Q: What is the target?

A: It is a DUF3820 family protein, or possibly one domain of it. The site is largely helical, with hydrophobic side chains such as Leu86 and Leu89 among acidic ones, and takes in a loop around Pro29.

Q: The target sequence is: MHDLSFGLHAECLYFPRLLNDTTAPAMTPETLELLVTREMPFGKYKGRILADLPGPYLNWFAREGFPKGELGGLLALMQEIDHNGLSDLLDPLRAKHGKPKPRH

The starting binder, a nanobody, is: QVQLVESGGGLVQAGGSLRLSCAASGSILSANIVGWYRQAPGKQRELVAAIAVTDSQKYADSVKGRFTLSRDNAKNTVYLQMNSLKPEDTAVYYCNVLLSGSYWGQGTQVTVSS

In silico complex, binder last:
Amino acid sequence: MHDLSFGLHAECLYFPRLLNDTTAPAMTPETLELLVTREMPFGKYKGRILADLPGPYLNWFAREGFPKGELGGLLALMQEIDHNGLSDLLDPLRAKHGKPKPRH
Amino acid sequence: QVQLVESGGGLVQAGGSLRLSCAASGSILSANIVGWYRQAPGKQRELVAAIAVTDSQKYADSVKGRFTLSRDNAKNTVYLQMNSLKPEDTAVYYCNVLLSGSYWGQGTQVTVSS
């Protein structure tokens, strides 16, 4: 399988700020809730909650640039969570909003 | 923006325990996810454990059952309780917030002697 979470995580976690503008979302407890409630508004996965976006799709944004504004900040956070293998930390919020991760 | 400072490291015999502290300069609740990382000489920094603002926790397989995270919101501090320490746990330990920035503090040295 892949060792990518270990081979790249030190340099990825070194990013001073992943967002290029001054409108990045505040890092508040509500920010994690947006990951399980906010839907992707465009593209191949339009309509999926951000927490369900595939890792390769998030990685593409990290390489090519995240959208400006709030969406870009949320995608960057989700990419960091996924890259570090931390998606399970969202499970209580998924349950709160009726968005359990598929087990099968 | 929250800054974090690590402390609590030291020298301990194998099988012993240490508690590391990650003290925040402001409200720890503004840190959506706090991670503990470690780096041994000549090795890459690795994630050891993480705690979300919801108290959900994740541990690396190498430390499951031995290391425990907790958060004291009144003290704005995240703790890493390390039990049953092994020489392989010897490293500099760092705490950091996901997407808070790329700044890594000085860390706190943990040395486990056999």
């Amino acid at each position: 399988m892949h060792d990518l979470s270990f081979g790249l995580h030190a340099e990825c976690l070194y990013f001073p700020r992943l967002l290029n503008d001054t409108t990045a979302p505040a890092m508040t407890p509500e920010t994690l809730e947006l990951l399980v409630t906010r839907e992707m508004p465009f593209g191949k996965y339009k309509g999926r909650i951000l927490a369900d976006l595939p890792g390769p799709y998030l990685n593409w944004f990290a390489r090519e640039g995240f959208p400006k504004g709030e969406l870009g900040g949320l995608l960057a956070l989700m990419q960091e969570i996924d890259h570090n293998g931390l998606s399970d930390l969202l499970d209580p919020l998924r349950a709160k909003h009726g968005k359990p991760k598929p087990r099968h | 923006q929250v800054q974090l400072v690590e402390s609590g490291g030291g020298l301990v015999q194998a099988g012993g325990s240490l508690r590391l502290s990650c003290a925040a300069s402001g409200s720890i609740l503004s840190a959506n996810i706090v991670g503990w990382y470690r780096q041994a000489p000549g090795k890459q920094r690795e994630l050891v454990a993480a705690i979300a603002v919801t108290d959900s926790q994740k541990y690396a397989d190498s430390v499951k059952g031995r290391f425990t995270l907790s958060r004291d919101n009144a003290k704005n501090t995240v703790y890493l309780q390390m039990n049953s320490l092994k020489p392989e746990d010897t490293a500099v330990y760092y705490c950091n917030v996901l997407l808070s920035g790329s700044y890594w503090g000085q860390g706190t040295q943990v040395t486990v002697s056999s």

How should I read the results?

A: All structures and binding changes here are computed, not measured. Numbering runs sequentially along each chain, without an antibody scheme. Each variant is compared with its parent, the best design up to that point.

Q: In the binder's CDR2, Val53 rests on the target's Pro29, and Ser56 on its Leu89 and Pro92. Is Val53Asp/Ser56Ala predicted to make the binder stickier?

A: Yes, stickier, and this becomes the parent. Ala56 keeps both contacts, while Asp53 only grazes the target's loop. Alanine may suit those nonpolar neighbors better than serine, though either mutation could be responsible.

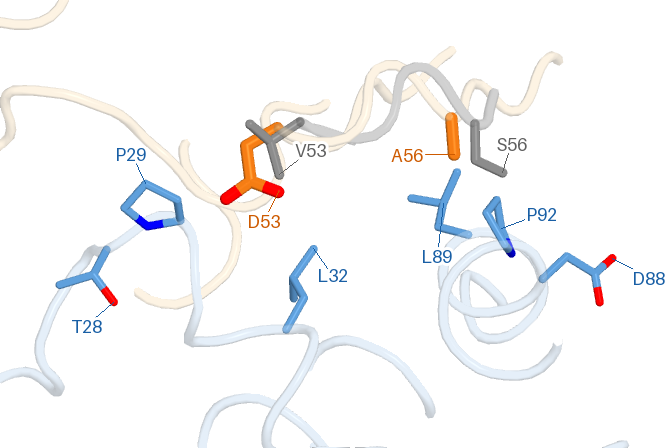
Ser56Ala and Val53Asp near the target's Pro29, Leu89 and Pro92, with old side chains gray, new ones orange and target residues blue. Dashes in these pictures mark polar contacts in a single prediction; some don't hold up in repeat predictions, and the text doesn't count them.

Q: The binder's Ser30 brushes the target's Met27, Ile33 meets its Leu32, Ile81 and Leu89, and Leu98 its Glu80, Ile81, Asn84 and Leu86. True or false: Ser30Met/Ile33Gly/Leu98Phe would boost predicted affinity.

A: False; it falls sharply, and no reliable complex emerges. Glycine strips away a central hydrophobic side chain and phenylalanine may crowd its neighbors, but the effects cannot be separated.

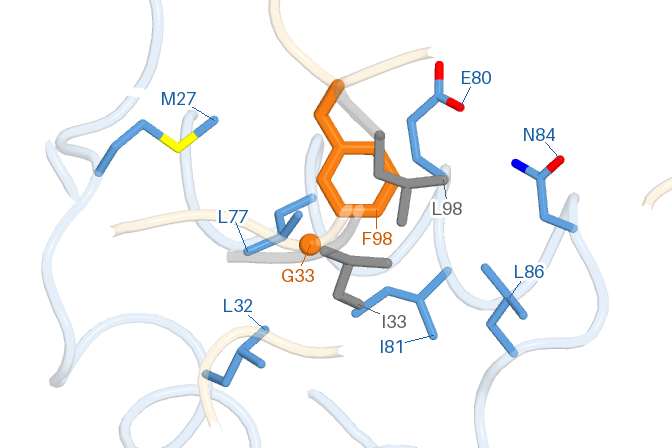
Leu98Phe and Ile33Gly beside the target's Leu32, Glu80, Ile81 and Leu86.

Q: Next to Leu98 in CDR3, the binder's Leu99 lies against the target's Ala76 and Leu77. Predicted gain, loss or no change from Leu98Val/Leu99Ile?

A: Loss. The binder shifts, Val98 retains only the target's Glu80, and Ile99 moves to its Met27. Valine probably lacks leucine's reach, and a new hydrogen bond from the binder's Ser102 to Glu80 does not compensate.

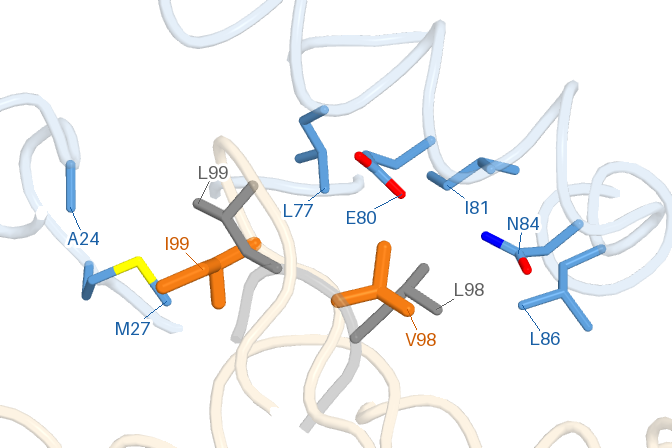
Leu99Ile and Leu98Val with the target's Met27, Glu80, Ile81 and Leu86.

Q: Would Ile33Val/Leu99Phe help or hurt the modelled interaction? The binder's Ile33 still sits among the target's Leu32, Ile81 and Leu89, and Leu99 by its Ala76 and Leu77.

A: Hurt, badly. Val33 loses the target's Ile81, and Phe99 settles against its Met27, Leu77 and Glu80. The shorter valine may leave a gap, or the ring may push the binder out of place.

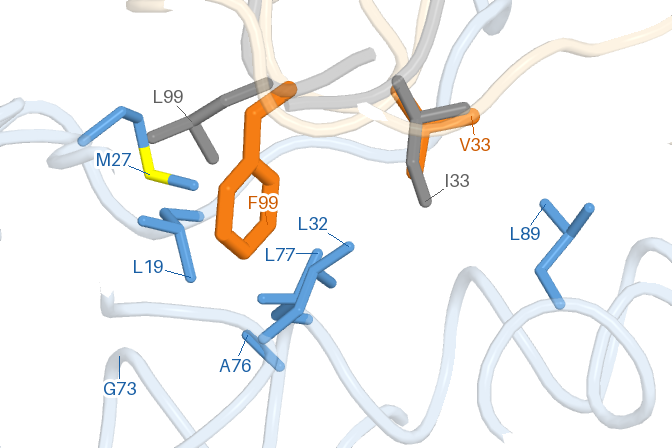
Leu99Phe and Ile33Val near the target's Met27, Leu32, Leu77 and Leu89.

Q: The binder's Asn32 hydrogen-bonds to the target's Thr28 backbone and touches its Thr31 and Leu32. Thr54 meets the target's Leu93, and Leu98 its stretch from Glu80 to Leu86. Should Asn32Thr/Thr54Ala/Leu98Ile make the binder stickier?

A: No, it is predicted to be far less sticky. Thr32 lacks the hydrogen bond, Ala54 has no lasting contact, and Ile98 gives up the target's Leu86. Three footholds erode together, so none can take the blame alone.

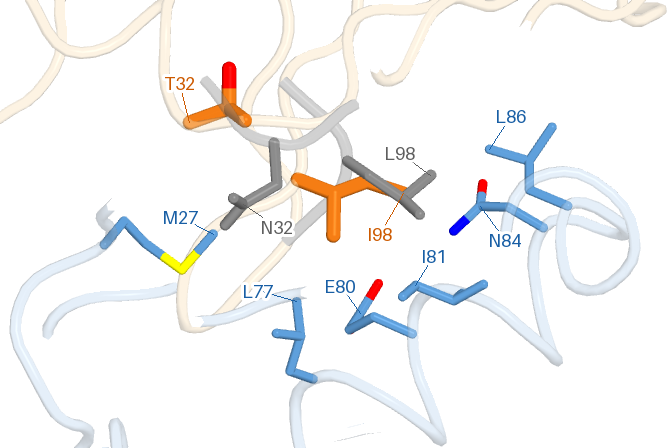
Leu98Ile and Asn32Thr with the target's Met27, Glu80, Ile81 and Leu86.

Q: The binder's Gln57 skims the target's Leu89, and Ser100 has no regular partner. True or false: Gln57Ile/Ser100Gly would raise computed affinity.

A: True, and both pass into the new parent. Ile57 still skims Leu89, and Gly100 just reaches the target's Met27. The binder resettles, trading some contacts for others: its Ile33 gains the target's Leu86, Tyr37 gains Asn84, and Leu98 gains Leu77. Glycine's flexibility may permit this fit.

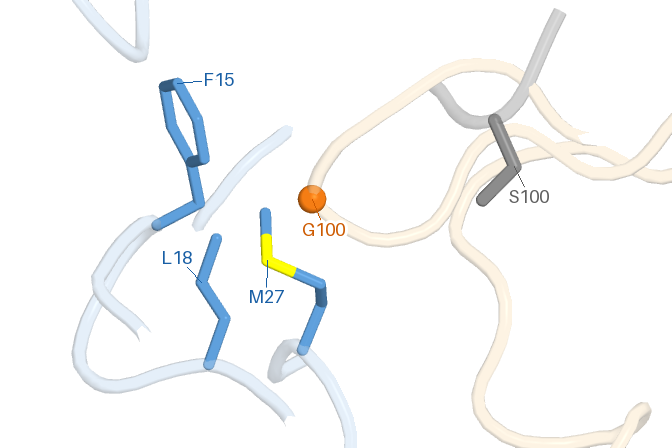
Ser100Gly near the target's Phe15, Leu18 and Met27.

Q: Now the binder's Asp53 contacts the target's Pro29, Ala56 its Leu89 and Pro92, and Gly100 faintly its Met27. Is a gain, a loss or no change expected from Asp53Ser/Ala56Thr/Gly100Ser?

A: A loss. Ser53 loosens from Pro29, Thr56 keeps its partners, and Ser100 meets the target's Ala76. The binder's Asn32 loses its backbone hydrogen bond and Ser102 its contact with the target's Glu80, so the altered seating may be the cost.

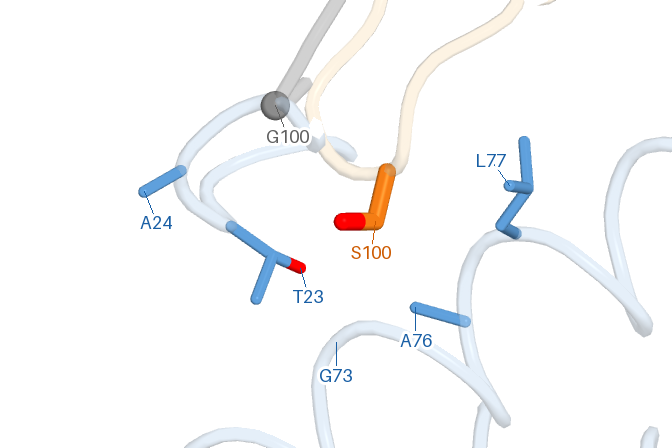
Gly100Ser beside the target's Gly73, Ala76 and Leu77.

Q: The binder's Gly26 makes no sustained contact, and Gly100 is at the edge of the target's Met27. Would Gly26Arg/Gly100Val be predicted to help or hurt?

A: Hurt, by a lot. Arg26 finds no partner, while Val100 presses on the target's Met27 and Gly73. Some contacts appear elsewhere, but the binder's Asn32 hydrogen bond goes, and its Ile33 and Leu98 each lose a leucine partner. Position 100 seems to prefer glycine, though it never changes alone.

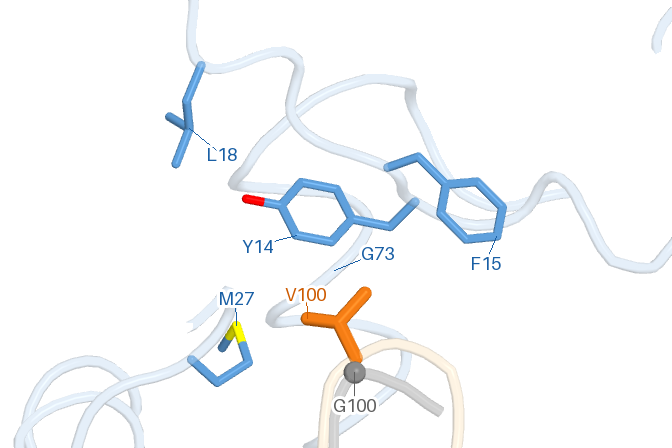
Gly100Val with the target's Phe15, Leu18, Met27 and Gly73.

Q: The binder's Ser30 lightly touches the target's Met27, and Leu99 now leans on its Ala26 and Met27. Does Ser30Thr/Leu99Ser make the modelled binder stickier?

A: No, about equally sticky, so the parent stays. Thr30 holds no contact and Ser99 merely brushes Met27. The leucine's packing appears dispensable here.

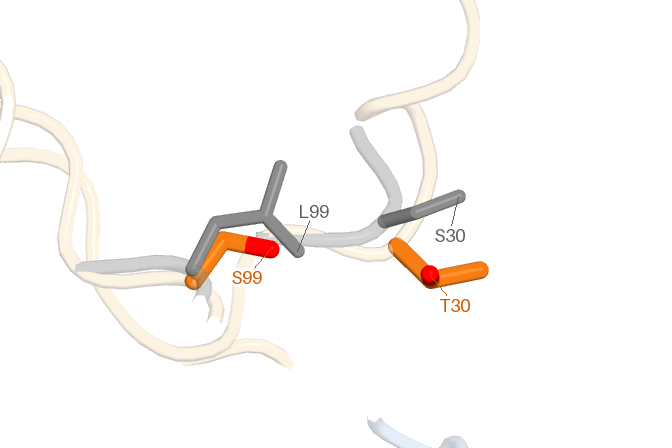
Leu99Ser and Ser30Thr, with no target residue near enough to draw.

Q: The binder's Ile33 lies against the target's Ile81, Leu86 and Leu89, Ala52 against its Leu89, and Ser102 against its Glu80. True or false: Ile33Leu/Ala52Ser/Ser102Asn would improve predicted affinity.

A: False; it drops steeply, leaving no trustworthy binding arrangement. Leucine branches differently from isoleucine, and serine puts a hydroxyl by a hydrophobic surface. Either could spoil a close fit, as could the larger Asn102.

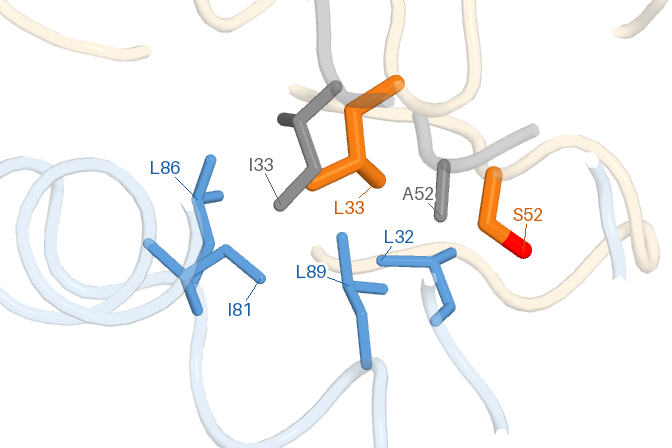
Ile33Leu and Ala52Ser among the target's Leu32, Ile81, Leu86 and Leu89.

Q: The binder's Val34 has no persistent contact with the target. Computed gain, loss or no change from Val34Thr?

A: No change, and it is not kept. Thr34 also stays off the target, and its similar shape probably makes the swap tolerable.

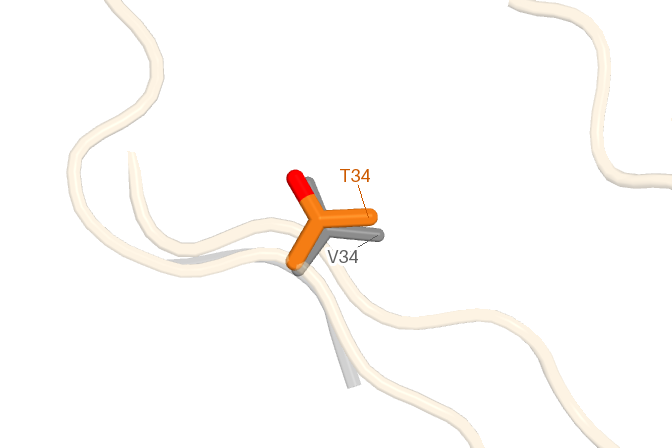
Val34Thr, with no target residue within drawing range.

Q: The binder's Leu29 is clear of the target, Ser30 grazes the target's Met27, and Leu99 touches its Ala26 and Met27. Would Leu29Thr/Ser30Lys/Leu99Ala help or hurt predicted binding?

A: Help, and all three join the parent. Thr29 and Lys30 make no firm contact, and Ala99 hardly reaches Met27, but the binder's Asn32 regains the target's Thr31. The benefit may lie in how the loops sit; the contacts say little more.

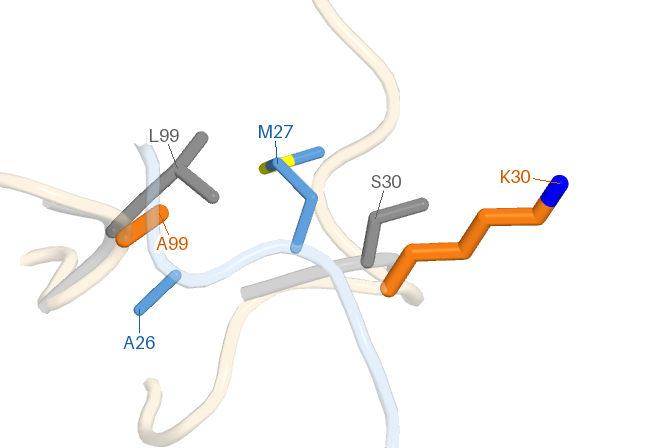
Leu99Ala and Ser30Lys near the target's Ala26 and Met27.

Q: The binder's Ser27 has no stable partner, while Lys58 forms a salt bridge with the target's Asp88 and lies along its Leu89. Is Ser27Phe/Lys58Tyr expected to make it stickier?

A: No, much less sticky in the prediction, with no dependable placement on the target. Tyrosine cannot replace lysine's charge pairing, a plausible cause, although Phe27 may contribute.

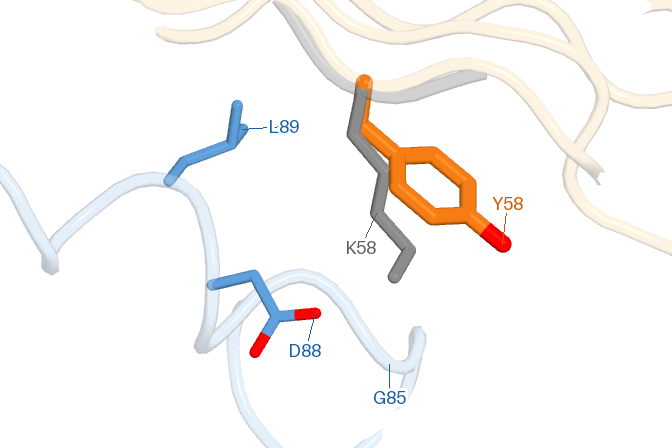
Lys58Tyr beside the target's Gly85, Asp88 and Leu89.

Q: The binder's Asn32 currently rests on the target's Thr31 and Leu32. True or false: Asn32Asp would boost modelled affinity.

A: False; it goes far down. Asp32 comes away from the target, and the binder's Ala56 slips off the target's Leu89. The shape is nearly unchanged, so the likely trouble is the negative charge, near the target's Glu30, or the loss of a hydrogen-bond donor.

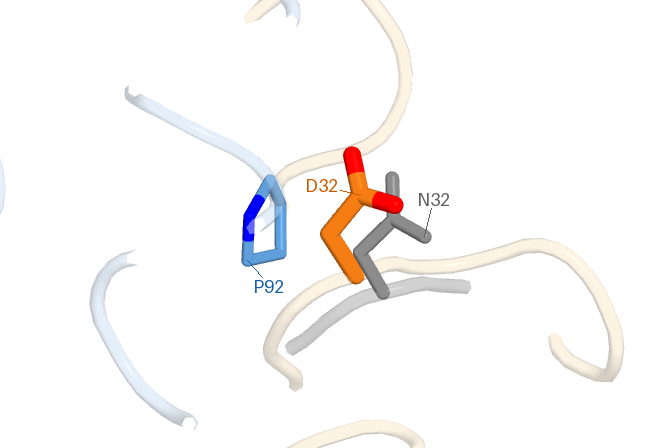
Asn32Asp with the target's Pro92.

Q: The binder's Ala31, in CDR1, keeps no contact with the target. Predicted gain, loss or no change from Ala31Ile?

A: Gain, giving a new parent. Ile31 makes no steady contact either, yet the binder's Lys30 now meets the target's Thr31, and Asn32 hydrogen-bonds to the backbone of the target's Glu30 and Leu32. The bulkier residue probably works indirectly by positioning CDR1.

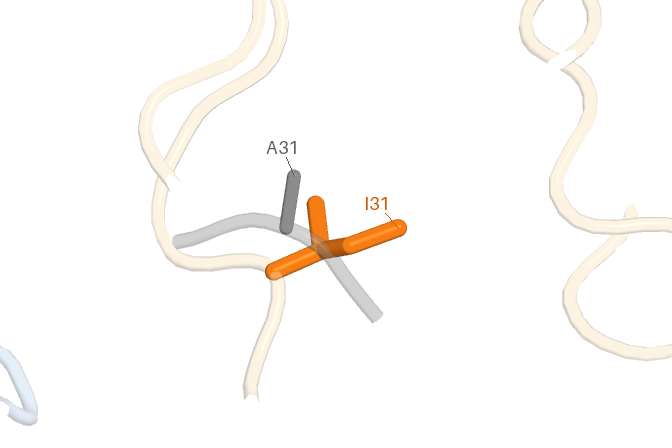
Ala31Ile, with no target residue close enough to show.

Q: The binder's Asn32 has those hydrogen bonds, Ala52 touches the target's Leu89, and Thr54 its Leu93. Would Asn32Ile/Ala52Met/Thr54Trp help or hurt the computed interaction?

A: Hurt, severely, and the complex becomes too uncertain to read. Isoleucine has no hydrogen-bonding side chain, and methionine and tryptophan may overfill spaces that suit small residues.

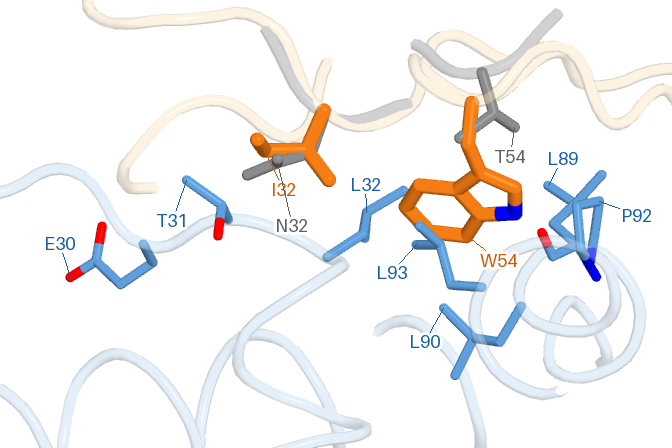
Asn32Ile and Thr54Trp near the target's Glu30, Thr31, Leu32 and Leu93.

Q: The binder's Ala50 sits against the target's Leu86, and Ser102 against its Glu80. Is Ala50Asp/Ser102Lys predicted to make it stickier?

A: No, far less sticky, and no credible docked structure results. Lysine might pair with Glu80 in principle, but aspartate would bring a charge against a leucine. That seems the likelier problem, though neither mutation appears alone.

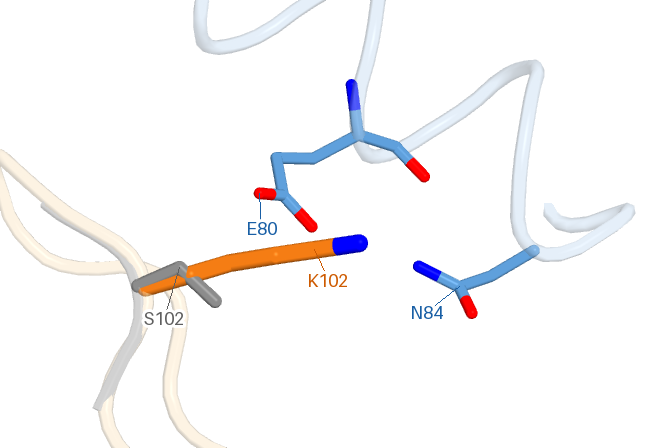
Ser102Lys beside the target's Glu80 and Asn84.

Q: Which design comes out best overall?

A: The one carrying Leu29Thr/Ser30Lys/Ala31Ile/Val53Asp/Ser56Ala/Gln57Ile/Leu99Ala/Ser100Gly. It is predicted to bind far better than the starting nanobody, with a confidently modelled interface.

Its sequence is: QVQLVESGGGLVQAGGSLRLSCAASGSITKINIVGWYRQAPGKQRELVAAIADTDAIKYADSVKGRFTLSRDNAKNTVYLQMNSLKPEDTAVYYCNVLAGGSYWGQGTQVTVSS

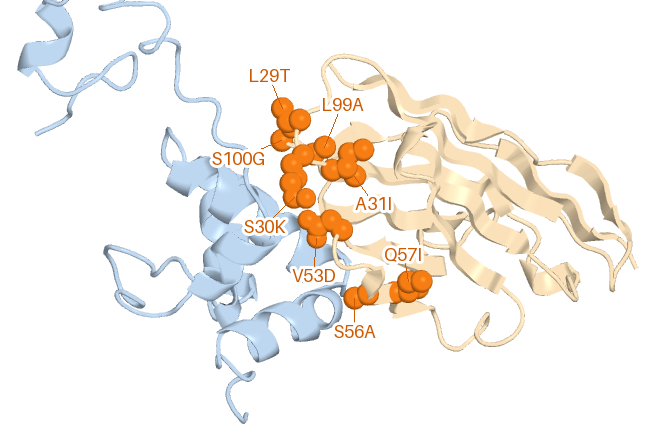
The final complex, with the target pale blue, the binder pale orange and side chains that differ from the start as orange spheres.

Q: What does this target want from a binder?

A: The predictions favor close hydrophobic packing over the target's Leu32, Leu77, Ile81, Leu86 and Leu89, supplied by the binder's Ile33, Leu47 and Leu98, with small alanines at 50, 52 and 56. Around that, they favor the binder's Asn32 for hydrogen bonding to the target's backbone, Lys58 for pairing with its Asp88, Thr54 by its Leu93 and Ser102 by its Glu80. Isoleucine at binder position 31 seems to support the fit indirectly, and alanine at 99 with glycine at 100 suits CDR3.

The predictions argue most directly against aspartate at binder position 32. On evidence from combined mutations, they also discourage reshaping Ile33 or Leu98, removing the charge at 58, adding charge or bulk at 50 and 52, and enlarging position 100.